Designing a minibinder against bacterial ribosomal protein L30

A surface rich in arginine and lysine, with hydrophobic side chains exposed among them, poses a double problem: a binder must bury the nonpolar groups while accommodating the charges beside them. The bacterial 50S ribosomal protein L30 presents such a surface, here to a helical binder of 90 residues. All structures, and all gains, losses and neutral effects, are computational estimates rather than measurements.

Target: MILEITLTKSPIGRTPKHRQTVKTLGLRRLHQTVRHRETPAIIGMIRQVGYLLTVRRAPVGEADATG

Starting binder: DSEEDEKILKALKKEFKVILKSKDVFKDLEEWEEKVVAVIPKAPKSKAVKDIVDDVKDAAKKTKDKNLKDALEMLAEMLEDQIEEARKRQ

Structure prediction before any mutation:
């Protein structure tokens, strides 16, 4: 599964730890969407800062249909 | 209009200084950030937008509170990215 993660709320009013997690996810501006594979590490980060995010699951198979 | 956008940006620059002394700095910064982000696409090349980013960076350098300092540093980075993205569309 691919996760499409969008930063929908500002991390500015949060803790340095939560702001770093947003950066580690690759989110650099409000309303930016990034894509990650659904791994335990990514799920853990989403659990920590999920209240700032909108997450959509997309199947990987669209890119791997031929493979 | 560019004159109207410039007035909005000047008001936001003044508001930033007040926010740094406010009772709930983080909440006010979040609300302020949304206003600035909304205006950036209308005038991404404005000197006032650049001045706002410089003010945020200067505040970050002078702030002793580690959490606020980190927030201001991240805010400056996010605003710079917003400006760069808006300029690409022009």
């Amino acid at each position: 599964m691919i996760l499409e993660i969008t930063l929908t709320k500002s991390p500015i009013g949060r803790t340095p730890k939560h702001r770093q997690t947003v950066k580690t996810l690759g989110l650099r501006r409000l309303h930016q969407t990034v894509r990650h594979r659904e791994t335990p590490a990514i799920i853990g980060m989403i659990r920590q800062v999920g209240y700032l995010l909108t997450v959509r699951r997309a199947p990987v198979g669209e890119a791997d249909a031929t493979g | 209009d560019s004159e109207e956008d410039e007035k909005i940006l000047k008001a936001l620059k003044k508001e930033f200084k007040v926010i740094l002394k406010s009772k709930d700095v983080f909440k006010d910064l979040e609300e302020w950030e949304e206003k600035v982000v909304a205006v950036i696409p209308k005038a991404p090349k404005s000197k006032a937008v650049k001045d706002i980013v410089d003010d945020v960076k200067d505040a970050a350098k002078k702030t002793k509170d580690k959490n606020l300092k980190d927030a201001l540093e991240m805010l400056a980075e996010m605003l710079e990215d917003q400006i760069e993205e808006a300029r690409k569309r022009q």

The site comprises a target loop from Lys9 to Gly13, a helix bearing Pro16, Arg19, Val22 and Lys23, and another loop from Arg28 to Leu30. Binder helices 2 and 4 face it. Mutations are always in the binder, and each variant is built on and compared with the current lead, initially the starting sequence.

1. Asn67 to Glu and Leu75 to Val alter helix 4, where Asn67 touches target Pro16 and hydrogen-bonds to Arg19, and Leu75 contacts Ile12. For this variant, predicted binding deteriorates. Val75 still reaches Ile12, but Glu67 keeps only a backbone hydrogen bond to Arg19. An opposite charge alone apparently does not secure a salt bridge.

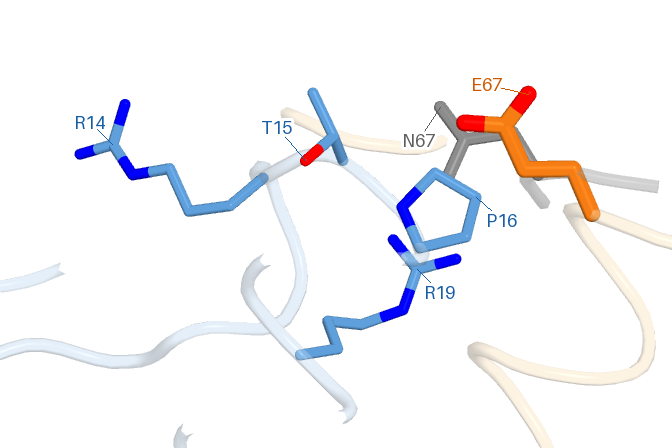
Asn67 to Glu near target Pro16 and Arg19, with the old side chain gray, the new one orange and target residues blue. In every panel, a dashed line is a polar contact in that particular model; only those that persist from model to model count as bonds in the text.

2. Asn67 to Ile is paired with Ala71 to Thr, whose original methyl group lies against target Ile12 and Arg19. Computed affinity turns out much lower. Ile67 makes no lasting contact, and Thr71 touches only Ile12. Lost hydrogen bonding and crowding by branched side chains may both contribute.

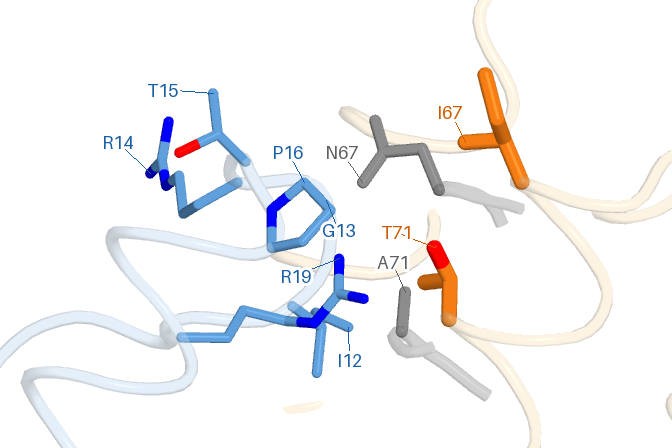
Asn67 to Ile and Ala71 to Thr near target Ile12, Pro16 and Arg19.

3. Leu75 to Phe changes a contact with target Ile12, while Glu77 to Leu and Glu85 to Gln replace salt-bridge partners of Lys23 and Arg29. Together they produce a predicted loss in binding. Phe75 and Gln85 retain their packing, but both bridges vanish and binder Met74 leaves Ile12. Weaker charge complementarity or disturbed packing could be responsible.

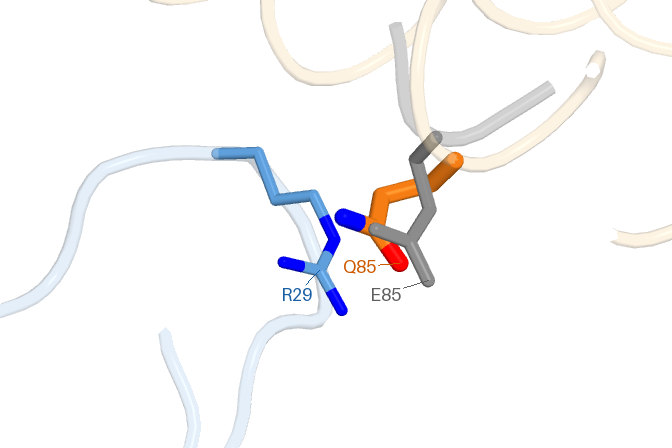
Glu85 to Gln beside target Arg29.

4. Asp70 to Pro, Leu75 to Ile and Glu85 to Arg replace residues that respectively bridge to target Arg19, touch Ile12 and bridge to Arg29. The modelled complex appears far less stable than the current lead. Ile75 keeps its contact, but Pro70 scarcely reaches Arg19 and Arg85 brings positive charge beside Arg29. Repulsion and helix distortion by proline are both plausible causes.

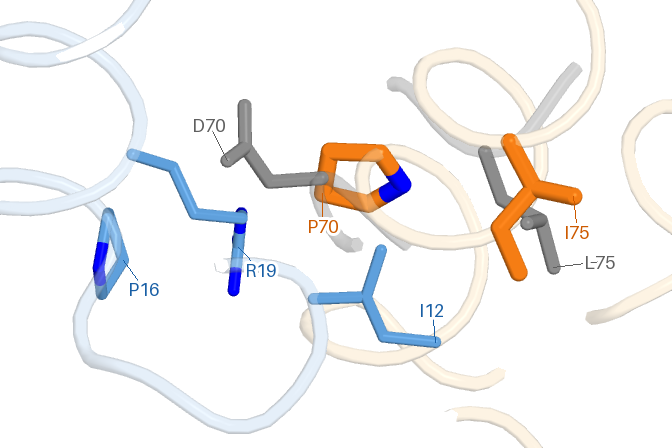
Asp70 to Pro and Leu75 to Ile near target Ile12, Pro16 and Arg19.

5. Glu30 to Asn and Glu85 to Trp replace a hydrogen-bond partner of the target's Gly13 backbone and a salt-bridge partner of Arg29. Predicted affinity is roughly maintained. Asn30 only grazes the loop, while Trp85 lies against Arg29. Both polar interactions may be dispensable, although opposing effects could cancel.

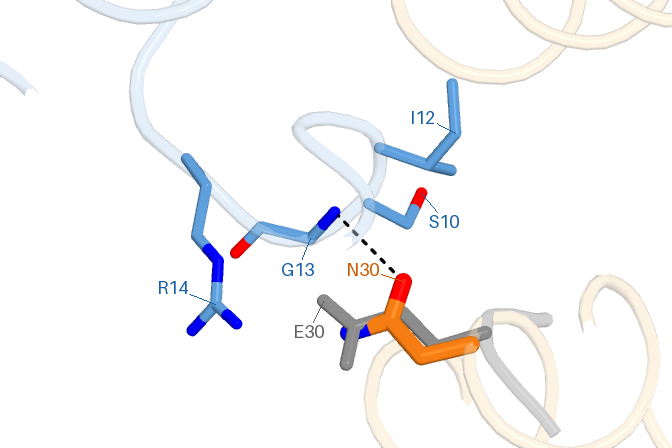
Glu30 to Asn near target Ser10, Ile12 and Gly13.

6. Phe26 to Val, Glu77 to Tyr and Gln82 to Leu change residues facing target Gly13, Lys23 and Arg29, respectively. The set is predicted to be affinity-reducing. Val26 and Leu82 keep their partners, but Tyr77 exchanges the Lys23 salt bridge for packing on Arg28, and binder Glu85 loses its bridge. The added packing seems insufficient compensation.

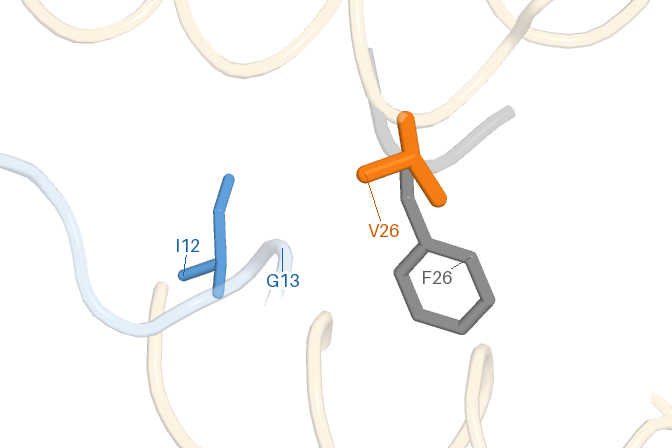
Phe26 to Val near target Ile12 and Gly13.

7. Val25 to Pro changes a residue without steady target contact, and Phe26 to Gln replaces the ring against target Gly13. Predicted binding persists essentially unchanged. Pro25 stays clear of the target, while Gln26 hydrogen-bonds to the backbone of Ile12 and Arg14. Exposed loop backbone can apparently accept a polar partner here.

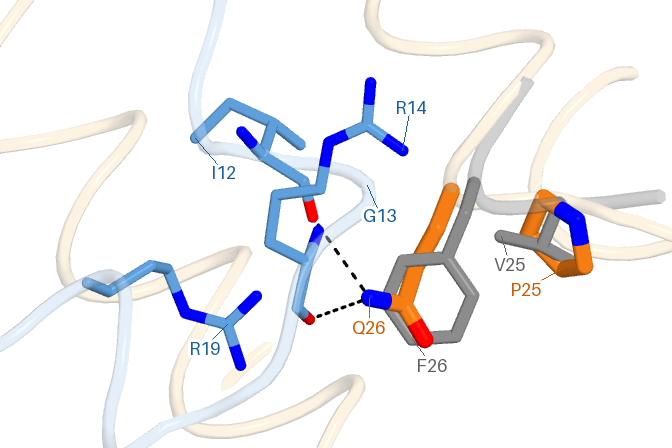
Val25 to Pro and Phe26 to Gln near target Ile12, Gly13 and Arg14.

8. Ala71 to Trp and Met74 to Trp enlarge the interface center. Ala71 touches target Ile12 and Arg19, and Met74 spans these plus Pro11, Val22 and Lys23. Computed affinity turns out far lower. No reliable binding arrangement emerges, suggesting that two rigid indole rings exceed the available space.

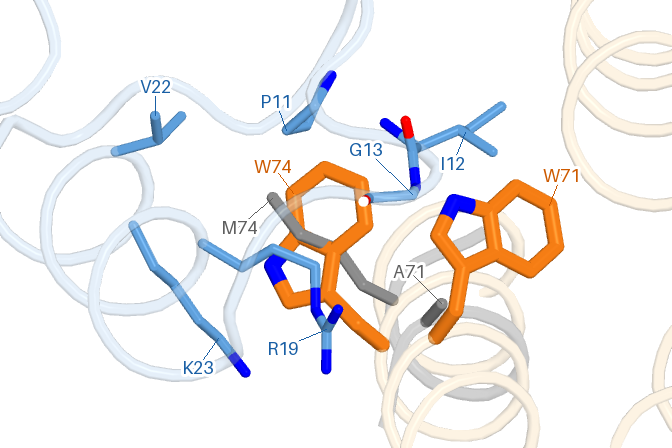
Ala71 to Trp and Met74 to Trp near target Pro11, Ile12, Arg19 and Lys23.

9. Phe26 to Trp and Asn67 to Leu replace the ring on target Gly13 and the amide bonded to Arg19. Introduced into the current lead, they produce a predicted loss in binding. Trp26 still covers Gly13 and Leu67 touches Pro16, but the hydrogen bonds to Arg19 disappear. Their loss is a likely cause, since leucine's side chain cannot hydrogen-bond.

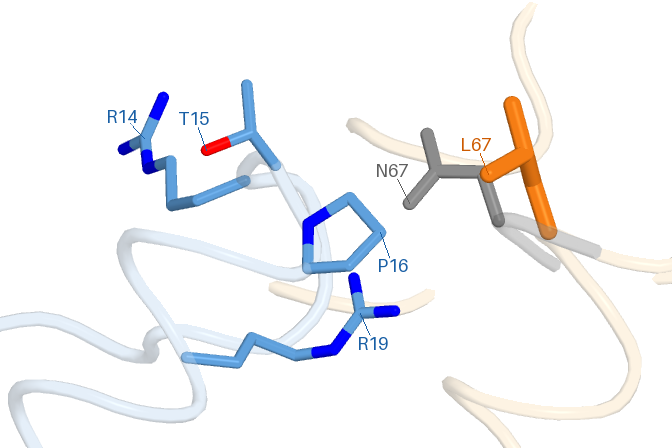
Asn67 to Leu near target Pro16 and Arg19.

10. Phe26 to Tyr, against target Gly13, accompanies Met74 to Ala at the central patch around Pro11 and Ile12. The modelled complex appears much less stable. Tyr26 preserves its contact, whereas Ala74 merely brushes Arg19. Removing methionine's long nonpolar chain probably leaves the patch poorly covered.

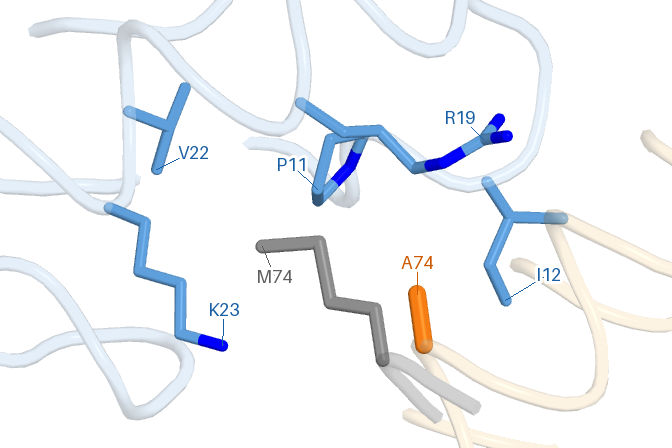
Met74 to Ala near target Pro11, Ile12, Arg19, Val22 and Lys23.

11. Leu29 to Lys, Ala71 to Asp and Leu75 to Val change three residues that pack on target Ile12. Predicted affinity worsens sharply. The binder has no dependable placement, so new contacts cannot be assigned. Burying charges against an isoleucine would probably cost hydration without supplying a partner.

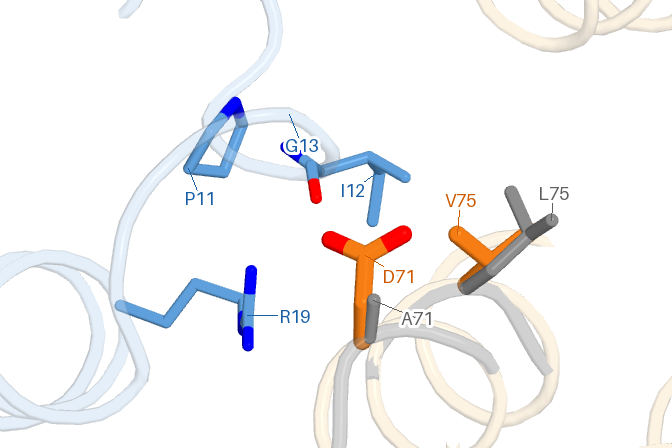
Ala71 to Asp and Leu75 to Val, overlaid on the earlier design's pose near target Pro11, Ile12 and Arg19.

12. Asp81 to Pro and Glu85 to Asp alter both salt-bridge partners of target Arg29. The pair is computed to be affinity-reducing. Asp85 retains a bridge but loses its packing, and Pro81 hardly meets Arg29. Proline removes a charge and may also bend helix 4.

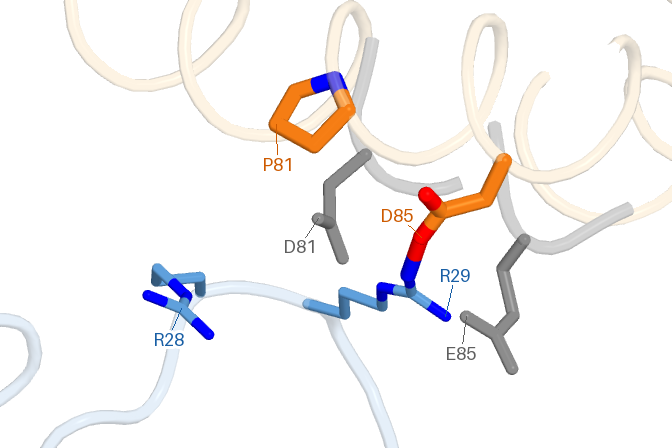
Asp81 to Pro and Glu85 to Asp near target Arg28 and Arg29.

13. Asp70 to Thr replaces the acid paired with target Arg19, and Met74 to Tyr replaces the chain spanning the central patch. Predicted binding deteriorates. Thr70 offers Arg19 only a hydrogen bond, and Tyr74 keeps methionine's partners except Val22. Either the missing charge or the stiffer ring could explain the decline.

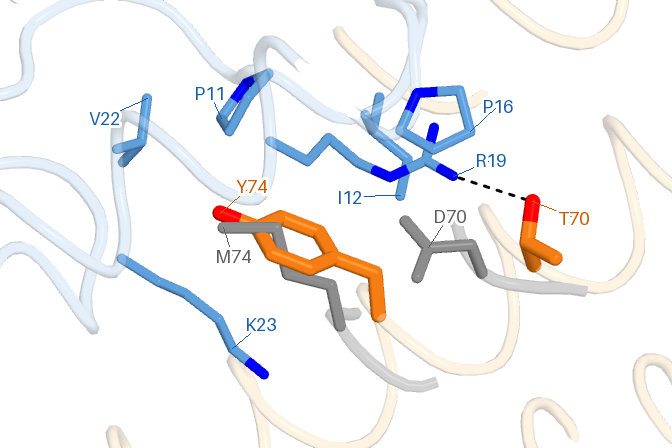
Asp70 to Thr and Met74 to Tyr near target Ile12, Arg19 and Val22.

14. Leu29 to Trp and Glu33 to Asp alter helix 2 residues that respectively touch target Ile12 and hydrogen-bond to Ser10. Computed affinity turns out lower. Both interactions survive, but binder Glu30 loses its bond to Gly13 and other contacts shift. These changes offer no clear explanation.

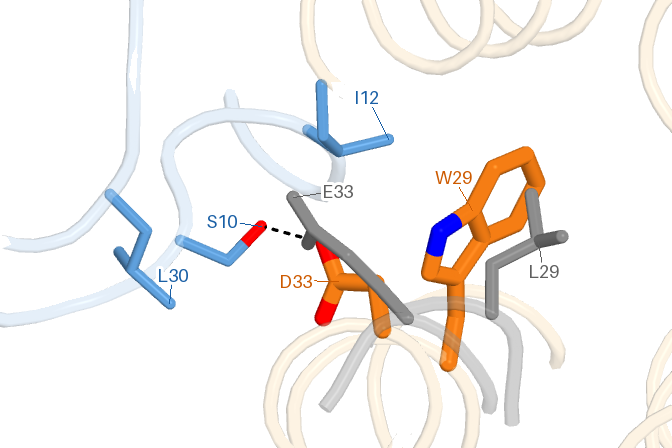
Leu29 to Trp and Glu33 to Asp near target Ser10, Ile12 and Leu30.

15. Phe26 to Leu and Glu33 to His change the partners of target Gly13 and Ser10, while Lys47 to Pro alters a helix 3 residue without steady target contact. Together they produce a large predicted gain in binding, and all three enter the current lead. Leu26 still touches Gly13. His33 keeps the Ser10 hydrogen bond and also packs on Ser10, Ile12 and Leu30, while binder Glu34 gains a bond to the Ser10 backbone. Histidine's polar ring plausibly suits this mixed surface, though its contribution is not isolated.

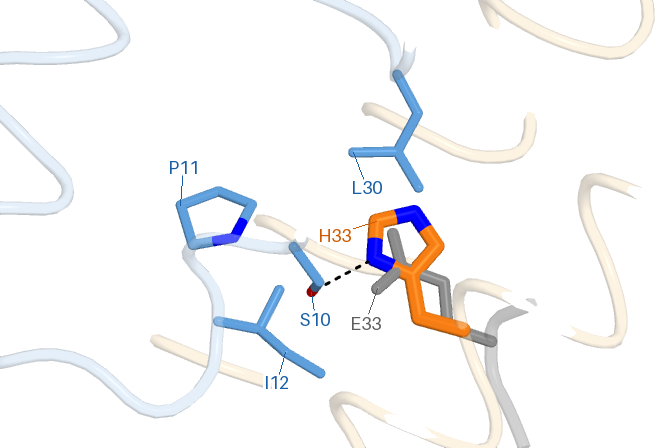
Glu33 to His near target Ser10, Ile12 and Leu30.

16. Ala71 to Tyr and Glu77 to Phe replace residues that now contact the target only lightly, Ala71 at Ile12 and Arg19, and Glu77 at Lys23. The modelled complex appears far less stable than the current lead. No convincing bound structure results. Every larger residue tried at 71 accompanies a steep decline, suggesting that light contact need not mean spare room.

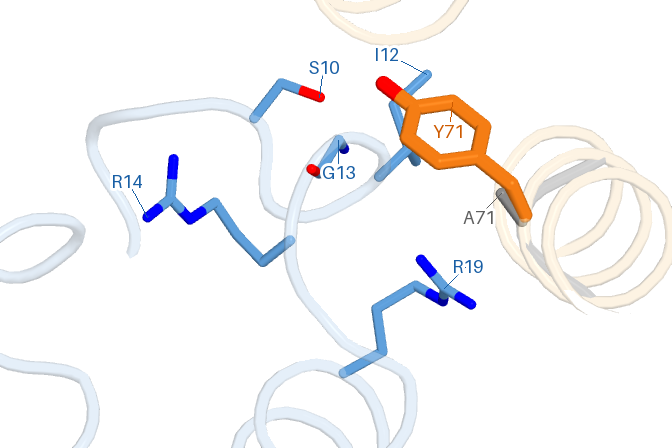
Ala71 to Tyr, overlaid on the earlier design's pose near target Ile12, Gly13 and Arg19.

17. Glu30 to Gly and Gln82 to Thr shorten two side chains. Glu30 lies along target Ser10, Ile12 and Gly13, bonding to the Gly13 backbone, while Gln82 touches Arg29 and bonds to the Leu30 backbone. Predicted affinity improves, and both mutations join the current lead. Neither new residue makes much contact, so direct interactions do not explain the gain. Smaller residues may let their neighbors settle better.

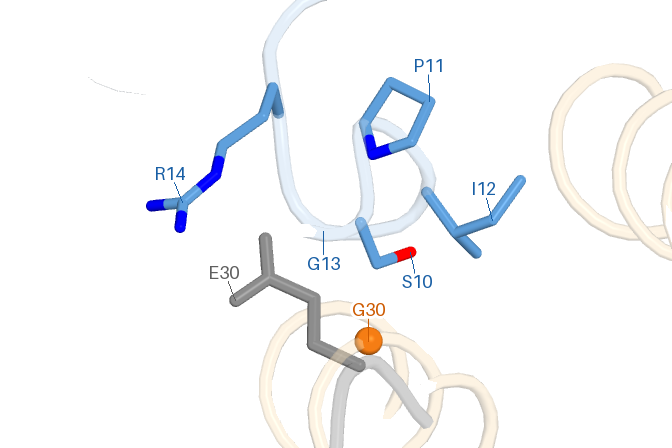
Glu30 to Gly near target Ser10, Ile12 and Gly13.

18. Met74 to Ala shortens the residue covering target Pro11, Ile12, Arg19 and Lys23, and Asp81 to Thr replaces an acid now bridging Arg28 and Arg29. The combination is predicted to be affinity-reducing. Ala74 just grazes Ile12, and Thr81 touches both arginines without pairing their charges. Binder Glu85 also loses its bridge, so both packing and electrostatics probably suffer.

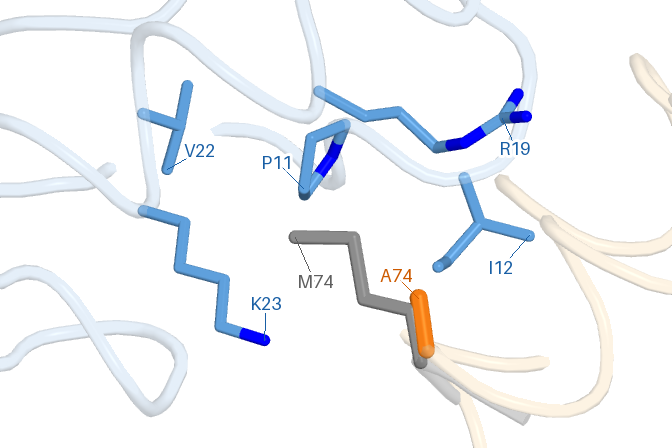
Met74 to Ala near target Pro11, Ile12, Arg19 and Lys23.

19. Val37 to Trp, Met74 to Trp and Thr82 to Tyr enlarge residues that respectively touch target Leu30, cover the central patch and skim Arg29. Predicted binding deteriorates greatly. Trp37 additionally reaches Arg29 and Trp74 adds Val22, but Tyr82 makes no lasting contact, and binder Met78 loses Pro11 and Arg29. The rings may displace helix 4 from its close fit.

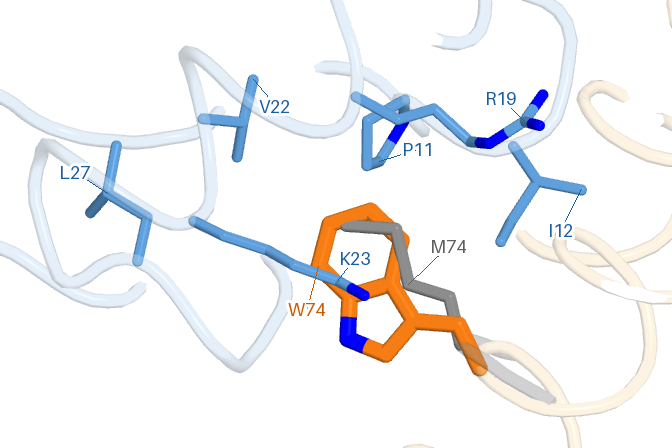
Met74 to Trp near target Pro11, Ile12, Arg19, Val22 and Lys23.

The best design overall is variant 17, combining Phe26 to Leu, Glu30 to Gly, Glu33 to His, Lys47 to Pro and Gln82 to Thr. Its interface is modelled with confidence, and its predicted binding is far stronger than that of the starting binder.

Final binder: DSEEDEKILKALKKEFKVILKSKDVLKDLGEWHEKVVAVIPKAPKSPAVKDIVDDVKDAAKKTKDKNLKDALEMLAEMLEDTIEEARKRQ

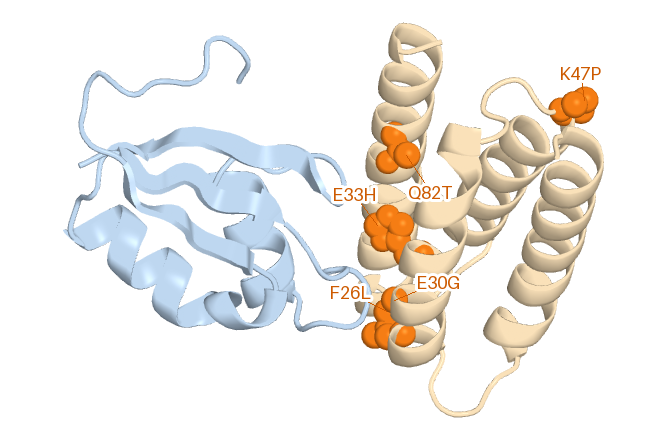
The final complex, with the target pale blue, the binder pale orange and side chains that differ from the start as orange spheres.

Because mutations come in groups, preferences at single positions remain inferences. The predictions favor a close-fitting nonpolar center on binder helix 4: small Ala71 against target Arg19, flexible Met74 across Pro11, Ile12, Arg19 and Lys23, Leu75 on Ile12, and Met78 between Pro11 and the Arg28–Arg29 pair. Around it they favor polar partners for the target's arginines, with the amide of Asn67 and the acid Asp70 at Arg19, and Asp81 at Arg28 and Arg29. Glu85 also pairs with Arg29, though it seems replaceable.

On helix 2, the favored arrangement has His33 and Glu34 hydrogen-bonding to target Ser10 and joining Val37 against Leu30. Binder position 26 appears tolerant, and small residues suffice at 30 and 82. The predictions discourage enlarging Ala71, replacing Met74 with alanine or an aromatic ring, burying charges against target Ile12, adding positive charge beside Arg29, and putting proline in the contacting stretch of helix 4.